Client: My target is a RES domain-containing protein from Bacteroidota: MLVYRIAHKKYADSLFASGLEGRWNSEGKKVLYTAESISLAYLETMNYRKGMGYNDDFRIMIIKLPQTDFSMVSSAELPSDWRDFRNYHECQKIGDRWFDDTKNLALKVPSAVVPENYNVIINTLHQDYNKVKLIEVLPFHPDERLEKIIKKYKDN

My starting design is an 81-residue minibinder: DEEKELMLYELLNNFMMGQVPPSTTIKMFKKFKDLDPALMIEIAEEVLEVSKNDPDLDPSESKAFKKELQELKEEYKKKLQ

In silico complex, binder last:
């Protein structure tokens, strides 16, 4: 299974995880955040890069996961305000349980940017983590037509 | 410290994915006040740009976060002078 991340070139050459606190993990739980598709990675990154032209500082990371079962969180299982930063603790409880359980290498969660799509969170302490491979690091060159559309809406 | 710089880029990328709460972002910037001011300004500017258009932030919380981050950025600019 392939998963994707668009990352700054200083970060893109490794699968570094510090235990930085996130929506789905408490501080100290060393996970990687990825997107299930390159389209989702683009949409999340383009939300960040609204109105900017080409930038040579970013890369597309293509990460291969081994054949594995994954845990999955449905948006129907979440409180209606789970995207609100004040309610991170409910998402973190779910993620921490998955992390501490260490049963599945990956957890699929709804994207906070595109809830109909999934982010894939990887437990770097799982026994199969050594089979997770960064297989490609490519230049990030979004289509100029897409950038123009996004920039038009941002500037208005 | 190279590891701390990697953590700042990790912060940026996870924030860009909507995965980092604003309080964690501010905490990290305050924690790494001894890093290269030019890098700190660069990361702060990118985070401000992302937060500017996030439809999921409460307007009052978004305003407070942006104000605090802008103040930190100005402190780093003074260190460059």
């Amino acid at each position: 299974m392939l998963v994707y991340r668009i990352a700054h070139k200083k970060y893109a050459d490794s699968l570094f995880a510090s235990g930085l606190e996130g929506r789905w993990n408490s501080e100290g739980k060393k996970v990687l955040y990825t997107a299930e598709s390159i389209s989702l990675a683009y949409l999340e990154t383009m939300n960040y890069r609204k109105g900017m032209g080409y930038n040579d500082d970013f890369r597309i990371m293509i990460i291969k996961l081994p054949q594995t079962d994954f845990s999955m969180v449905s948006s129907a299982e979440l409180p209606s305000d789970w995207r609100d930063f004040r309610n991170y603790h409910e998402c973190q409880k779910i993620g921490d349980r998955w992390f501490d359980d260490t049963k599945n290498l990956a957890l699929k969660v709804p994207s906070a940017v595109v809830p109909e799509n999934y982010n894939v969170i990887i437990n770097t302490l799982h026994q199969d983590y050594n089979k997770v491979k960064l297989i490609e690091v490519l230049p990030f060159h979004p289509d100029e037509r897409l950038e123009k559309i996004i920039k038009k809406y941002k500037d208005n | 410290d190279e590891e701390k710089e990697l953590m700042l880029y990790e912060l940026l990328n996870n924030f860009m994915m909507g995965q980092v709460p604003p309080s964690t972002t501010i905490k990290m910037f305050k924690k790494f006040k001894d890093l290269d001011p030019a890098l700190m300004i660069e990361i702060a500017e990118e985070v401000l740009e992302v937060s500017k258009n996030d439809p999921d932030l409460d307007p009052s919380e978004s305003k407070a976060f942006k104000k605090e981050l802008q103040e930190l950025k100005e402190e780093y600019k003074k260190k460059l002078q």

What does the site look like?

Consultant: The binder's first helix lies along target Tyr11, Phe16, Leu20 and Tyr33, and the following loop meets target Arg23. Helix 2 faces target Glu21 and Glu27, while helix 3 and the next loop reach target Tyr48 and Phe85. All structures and binding effects here come from computation, not measurement.

Client: The first step changes binder Asn14 to Gln, Met16 to Arg and Glu46 to Ala. Asn14 grazes target Leu20 and Tyr33, Met16 rests on target Tyr48 and Phe58, and Glu46 also meets Tyr48. Which way does binding move?

Consultant: Sharply downward, in the prediction, with no reliable placement of the binder. Arginine may suit that aromatic patch poorly, but the three mutations cannot be separated.

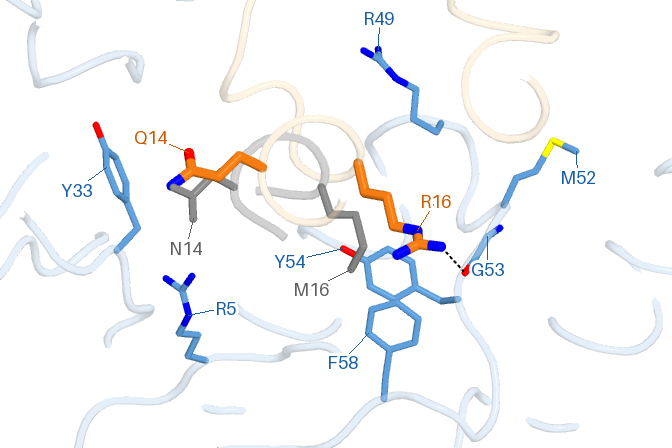
Binder Met16 to Arg and Asn14 to Gln, with old side chains gray, new ones orange, and target residues, including Tyr33 and Phe58, blue. Each close-up shows one of several predicted models, with close polar atoms joined by dashes; the text counts only contacts that most of the models share.

Client: Next come binder Glu10 to Lys, Met17 to Phe and Glu46 to Leu. Glu10 hydrogen-bonds to target Ser18, Met17 lies against target Tyr33 and Thr34, and Glu46 against target Tyr48. Does the binder attach better?

Consultant: No, it is predicted to attach far less well, and no convincing complex forms. Charge reversal or crowding could be responsible. The starting design remains the parent sequence.

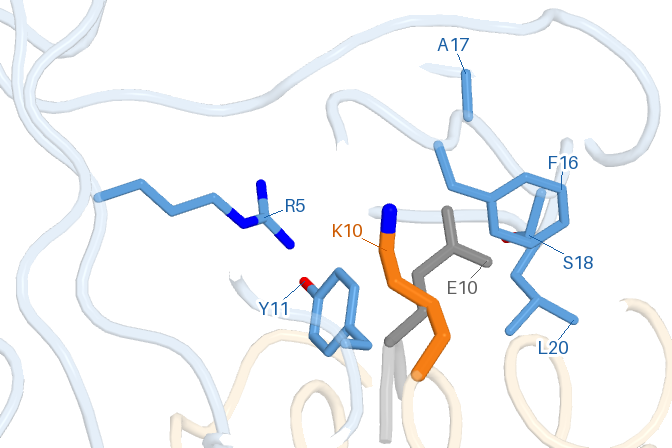
Binder Glu10 to Lys, near target Tyr11, Ser18 and Leu20.

Client: Binder Asp56, in the loop after helix 3, leans on target Arg83. Would Asp56 to Leu strengthen the grip?

Consultant: Yes, it strengthens predicted binding. Leu56 settles against target Phe85 and Ala112, a nonpolar patch that probably welcomes a hydrocarbon more than a carboxylate. Binder Asp54 also gains a hydrogen bond to target Tyr48. This becomes the parent sequence.

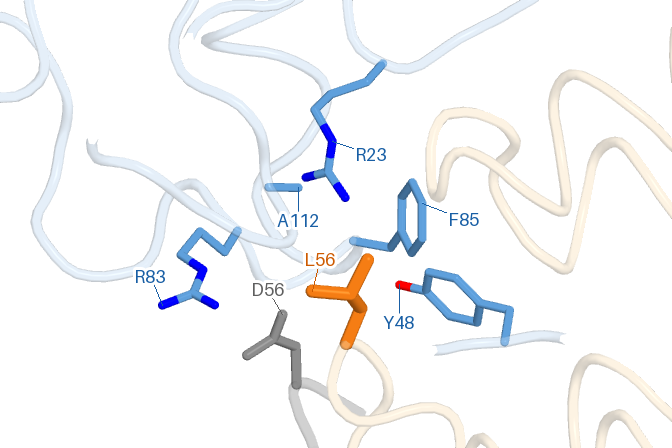
Binder Asp56 to Leu, with target Arg83, Phe85 and Ala112.

Client: Binder Val50, in helix 3, touches target Tyr48. Is binding preserved, improved or reduced following Val50 to Ala?

Consultant: Preserved, the model suggests. Ala50 has no lasting contact, and binder Asp54 lets go of target Tyr48, while helix 1 gains contacts. Those Tyr48 interactions seem dispensable. The parent sequence keeps valine.

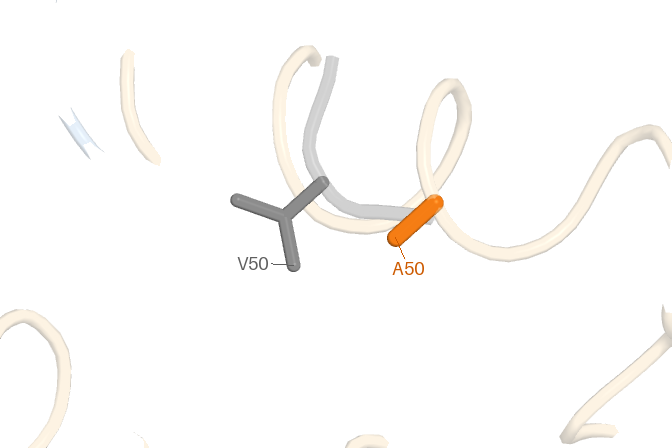
Binder Val50 to Ala, with the old binder overlaid on the new pose and no target residue near enough to draw.

Client: Binder Glu10, in helix 1, bonds to both side chain and backbone of target Ser18, amid target Tyr11, Phe16 and Leu20. Would Glu10 to Phe compromise the hold?

Consultant: Yes, severely, by prediction. The binder finds no dependable pose. Despite the nonpolar neighbours, this spot probably needs hydrogen-bond acceptors, which a bulky phenyl ring cannot supply.

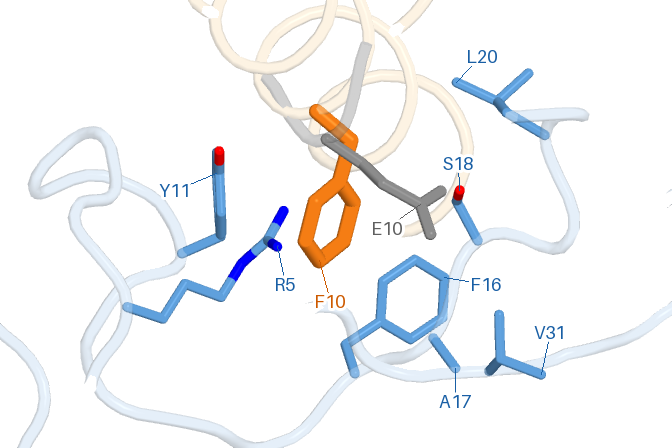
Binder Glu10 to Phe, among target Tyr11, Phe16, Ser18 and Leu20.

Client: Further along, binder Asn13 touches target Ala7 and Tyr11 and bonds to the backbone of target His8. Where does Asn13 to His push binding?

Consultant: Nowhere; computed binding stays about level. Histidine keeps the Ala7 and Tyr11 contacts and bonds to target Arg5 instead, apparently an even trade. It is not carried forward.

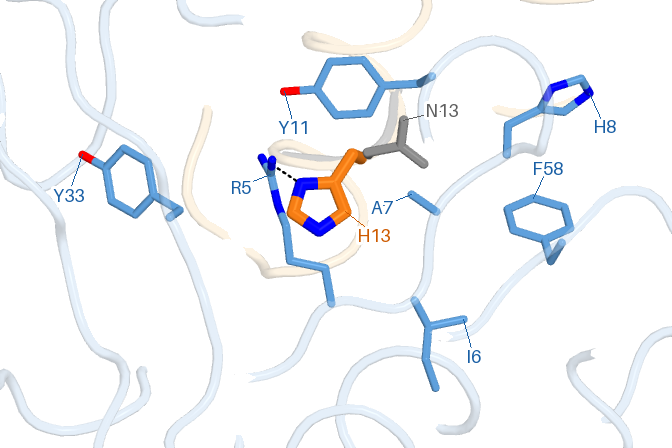
Binder Asn13 to His, beside target Arg5, Ala7, His8 and Tyr11.

Client: Now take binder Asn13 to Ser, Met17 to Ala and Glu61 to Asp. Asn13 bonds to target His8, Met17 covers target Tyr33 and Thr34, and Glu61, in helix 4, sits near the like charge of target Asp84. Is attachment better?

Consultant: No, it is expected to be poorer. Ser13 keeps the backbone bond, Asp61 has no stable partner, and Ala17 only brushes target Glu44 and Tyr48. Losing methionine's packing is a plausible cause, though not an isolated one.

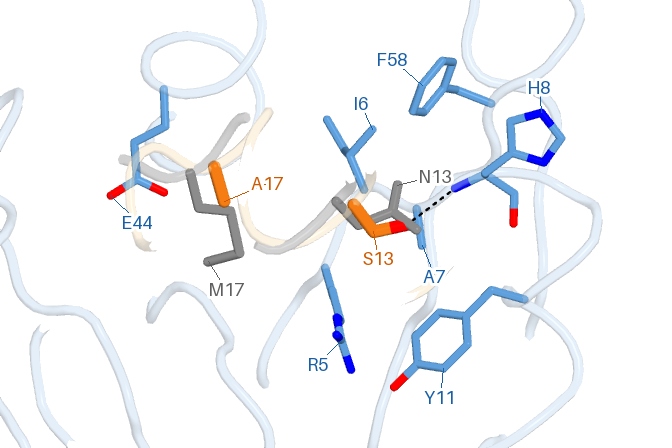
Binder Asn13 to Ser and Met17 to Ala, with target Ala7, His8 and Glu44.

Client: Binder Glu42, in helix 3, just reaches target His8. Would Glu42 to Gln strengthen the grip?

Consultant: No, modelled binding stays roughly where it was. Glutamine makes the same glancing contact, so charge seems to matter little here. The parent sequence stands.

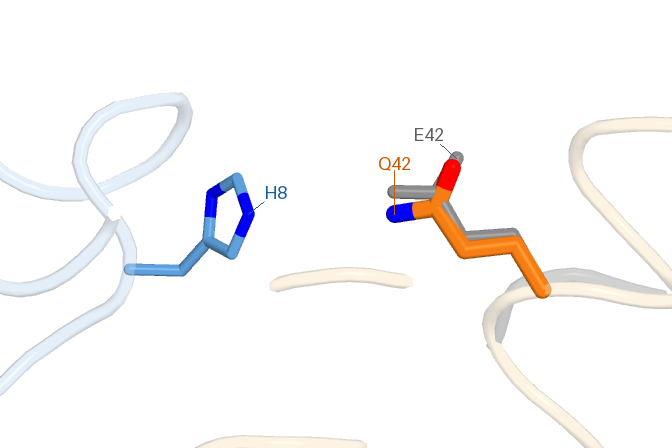
Binder Glu42 to Gln, near target His8.

Client: Binder Thr24, in helix 2, hydrogen-bonds to target Glu21. Does Thr24 to Lys preserve, improve or reduce binding?

Consultant: It greatly reduces predicted binding. Lysine forms a salt bridge with Glu21, but binder Lys27 loses its bridge to target Glu27, and some contacts with target Tyr48 go. The neighbouring lysines may repel each other, though the contacts hardly explain so large a drop.

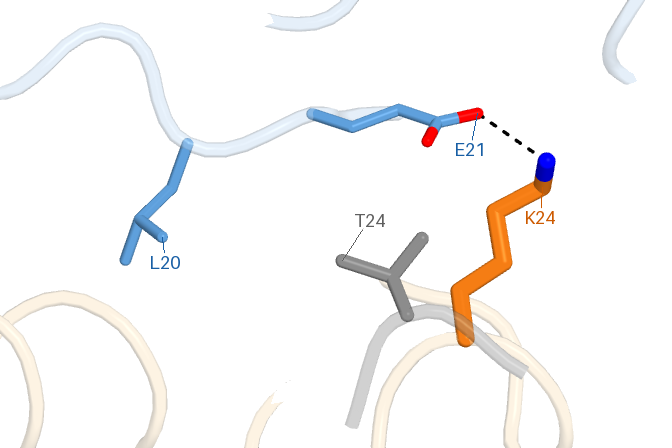
Binder Thr24 to Lys, beside target Leu20 and Glu21.

Client: Back at binder Val50, against target Tyr48, would Val50 to Phe compromise the hold?

Consultant: Unlikely; the computed hold is about the same. The ring reaches target Thr45, Tyr48 and Arg49, while binder Asp54 loses its bond to Tyr48. With alanine also neutral, size seems unimportant here, and valine stays.

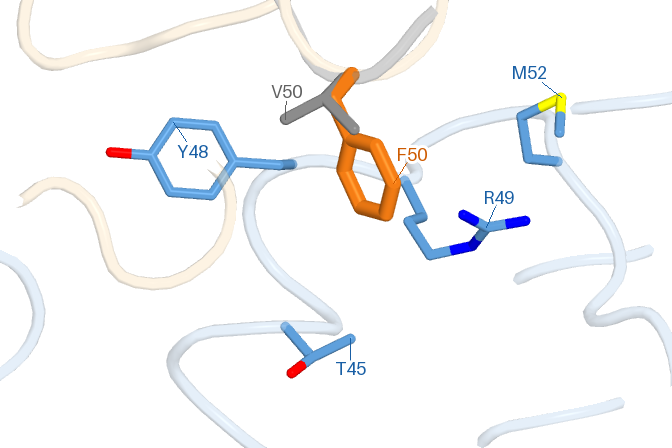
Binder Val50 to Phe, with target Thr45, Tyr48 and Arg49.

Client: Binder Leu56 sits on target Phe85 and Ala112. In which direction does Leu56 to Pro push binding?

Consultant: Downward, the model says. Pro56 makes no sustained contact, and binder Pro21 and Asp54 lose contacts too. Proline probably lacks the reach and may reshape the loop.

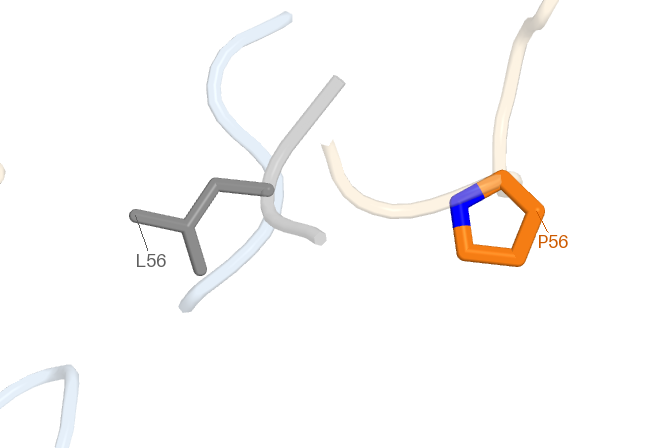
Binder Leu56 to Pro, with the old binder superimposed on the new pose and no target residue within drawing range.

Client: Consider binder Leu6 to Thr, Gln19 to Glu and Glu49 to Asp. Leu6 touches target Phe16, and Glu49 skims target residues 48 to 50. Loop residue Gln19 pairs backbones with target Arg23, rests on target Tyr33 and bonds to target Asn119. Does this attach better?

Consultant: No, predicted attachment is much poorer. Thr6 still meets Phe16, and Asp49 remains peripheral. Glu19 gains a salt bridge to Arg23 but lacks the Asn119 bond. The site may prefer a neutral amide, although the other mutations could contribute.

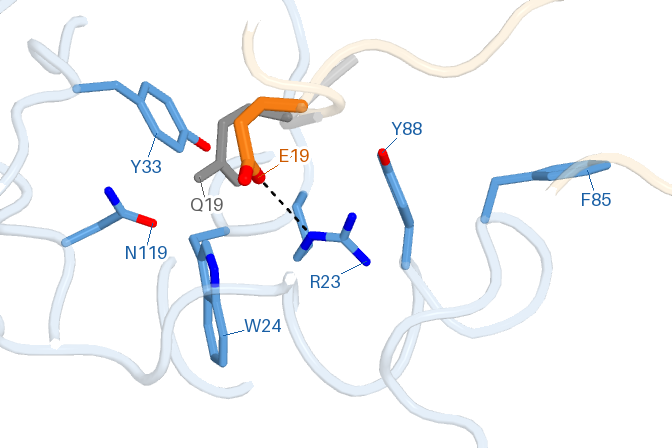
Binder Gln19 to Glu, among target Arg23, Tyr33 and Asn119.

Client: Binder Leu6 touches target Phe16, binder Tyr9 lies over target His8, Lys10 and Tyr11, and binder Leu56 meets target Phe85 and Ala112. Would Leu6 to Glu, Tyr9 to Phe and Leu56 to Ile strengthen the grip?

Consultant: No, they weaken the modelled grip. Glu6 and Phe9 keep those partners, but Ile56 only grazes the surface, and helix 1 loses other contacts. Isoleucine's branching near the backbone may fit poorly, though its share is uncertain.

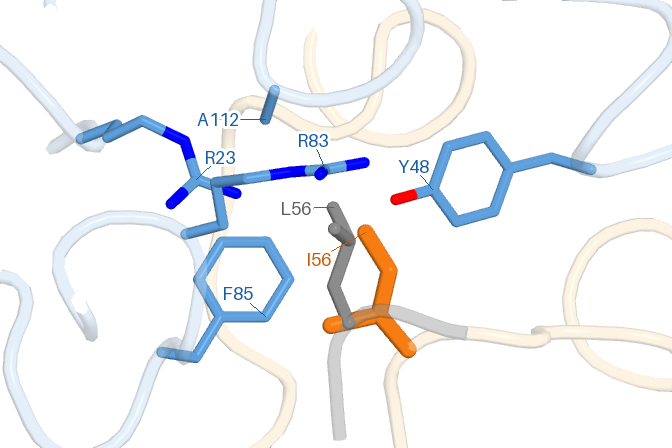
Binder Leu56 to Ile, near target Arg83, Phe85 and Ala112.

Client: Binder Glu3 and Leu6 both touch target Phe16, and binder Gln19 bonds to target Asn119. Is binding preserved, improved or reduced after Glu3 to Met, Leu6 to Phe and Gln19 to Arg?

Consultant: Heavily reduced, as computed. Met3 and Phe6 stay on Phe16. Arg19 trades the Asn119 bond for a salt bridge to target Glu44, but approaches the positive target Arg5, and binder Glu10 loses its bond to the target Ser18 backbone. Repulsion and a shifted helix are possible causes, with no single mutation isolated.

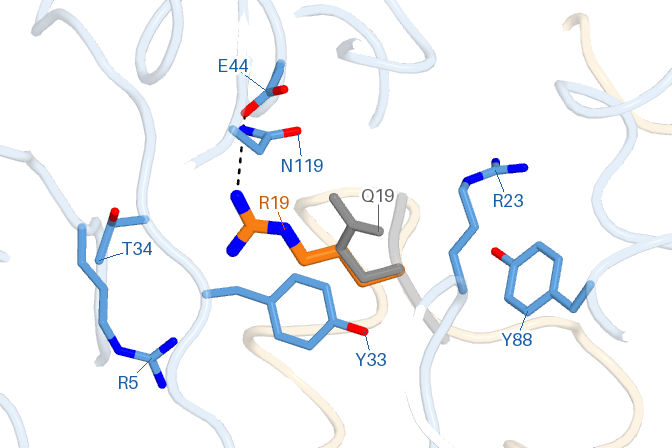
Binder Gln19 to Arg, with target Arg5, Tyr33, Glu44 and Asn119.

Client: Would binder Glu10 to Leu, replacing the hydrogen-bond partner of target Ser18, compromise the hold?

Consultant: Yes, the predicted hold is far weaker, with no trustworthy pose. Leucine is close to glutamate in size, which points to the missing carboxylate more than to bulk.

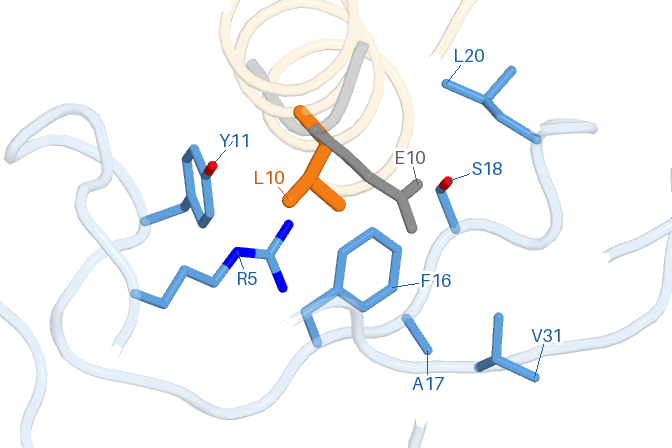
Binder Glu10 to Leu, beside target Tyr11, Phe16 and Ser18.

Client: Next are binder Met17 to Asp, Leu56 to Phe and Glu61 to Gln. Met17 contacts target Tyr33 and Thr34, Leu56 contacts target Phe85 and Ala112, and Glu61 is near target Asp84. Which way does binding go?

Consultant: Downward, by prediction. Asp17 bridges to target Arg5 but sits near the negative target Glu44. Phe56 keeps Ala112 and leaves Phe85 for target Tyr48, Arg83 and Val113, while Gln61 skims target Arg86. Altered packing at either 17 or 56 could account for it.

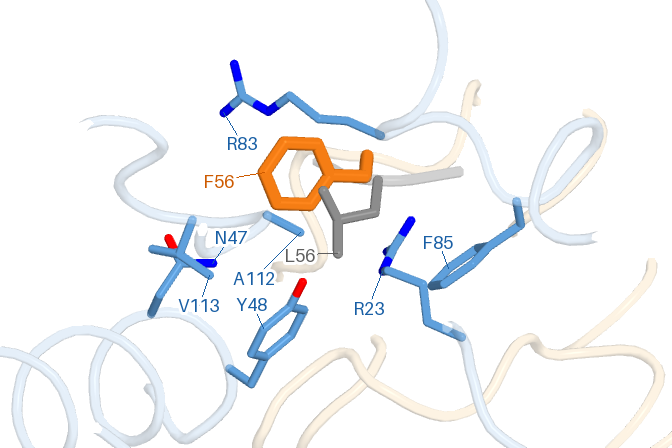
Binder Leu56 to Phe, among target Tyr48, Arg83, Ala112 and Val113.

Client: Now binder Pro21 to Ala, Lys27 to Arg and Glu46 to Met. Pro21, just before helix 2, touches target Gly22, Phe85 and Tyr88. Lys27 bridges to target Glu27, and Glu46 to target Arg49. Does the binder attach better?

Consultant: Yes, it is predicted to attach better. Ala21 keeps both aromatic contacts and adds a backbone hydrogen bond to Tyr88, Arg27 bridges to both target Glu21 and Glu27, and Met46 meets target His8. Binder Gln19's backbone also bonds to Tyr88. A freer loop and arginine's broader charged group may help, but the credit belongs to the set. All three enter the parent sequence.

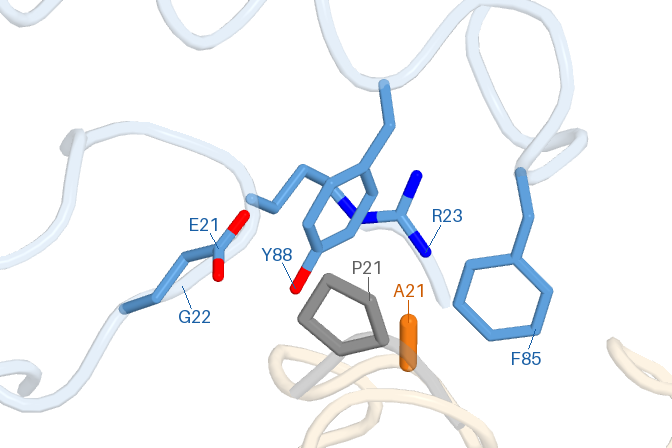
Binder Pro21 to Ala, with target Gly22, Phe85 and Tyr88.

Client: Binder Lys31, in helix 2, has no regular target partner. Would Lys31 to Arg strengthen the grip?

Consultant: No, expected binding hardly moves. Arg31 bridges to target Glu27, but binder Thr24 loses its bond to target Glu21, perhaps cancelling the gain. Lysine stays.

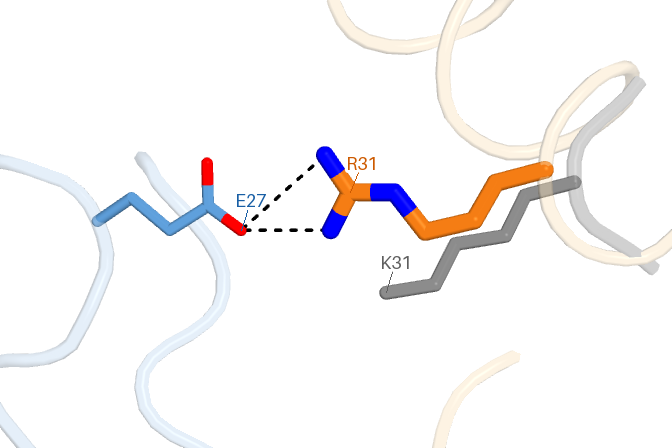
Binder Lys31 to Arg, near target Glu27.

Client: Binder Glu10 still bonds to target Ser18 and touches target Tyr11 and Leu20. Would Glu10 to Ile compromise the hold?

Consultant: Yes, the model expects a weaker hold. Isoleucine fits against target Tyr11, Phe16 and Ser18, but the missing hydrogen bonds are again the likely cost. A pose survives here, which could reflect either isoleucine or the newer parent sequence.

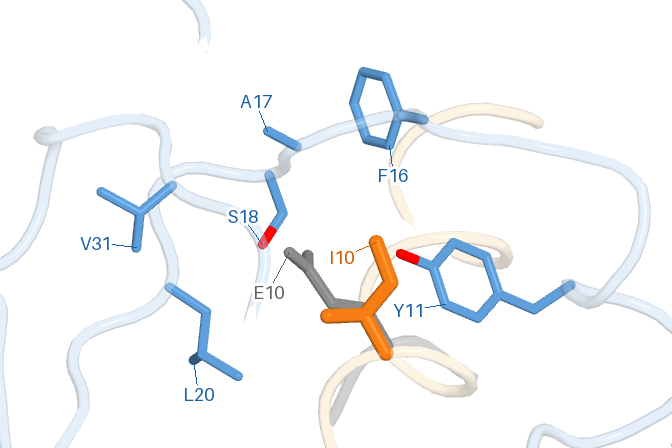
Binder Glu10 to Ile, with target Tyr11, Phe16 and Ser18.

Client: Which design comes out best?

Consultant: The one carrying Pro21 to Ala, Lys27 to Arg, Glu46 to Met and Asp56 to Leu. It is predicted to bind far better than the start, with a confidently modelled interface: DEEKELMLYELLNNFMMGQVAPSTTIRMFKKFKDLDPALMIEIAEMVLEVSKNDPLLDPSESKAFKKELQELKEEYKKKLQ

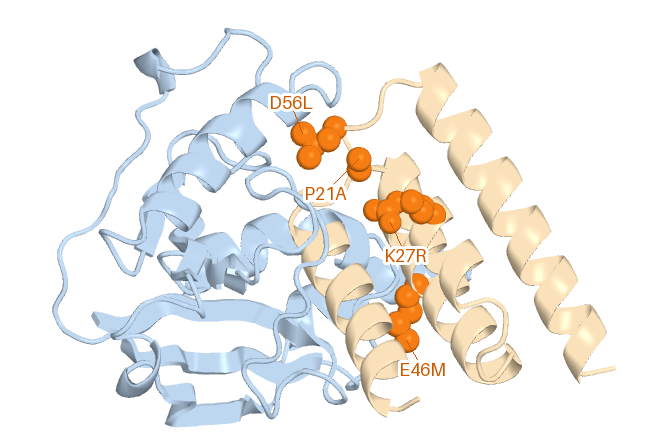
The whole final complex, with the target pale blue, the binder pale orange and side chains that differ from the start as orange spheres.

Client: So what does this target want from a binder?

Consultant: The predictions most clearly favor glutamate at binder position 10, hydrogen-bonding to target Ser18, and leucine at 56, on the nonpolar patch around target Ala112. Less directly, they favor methionine at binder position 17 against target Tyr33, neutral glutamine at 19 for target Asn119, and binder Ala21, Arg27 and Met46 as a group. Binder positions 13, 31, 42 and 50 tolerate the single mutations tried, without benefit.

On the binder, they disfavor nonpolar residues at 10, lysine at 24, proline at 56 and, more tentatively, either charge at 19 or a short side chain at 17. Avoid giving up established hydrogen bonds or packing for a new salt bridge, since none of those trades improves predicted binding here.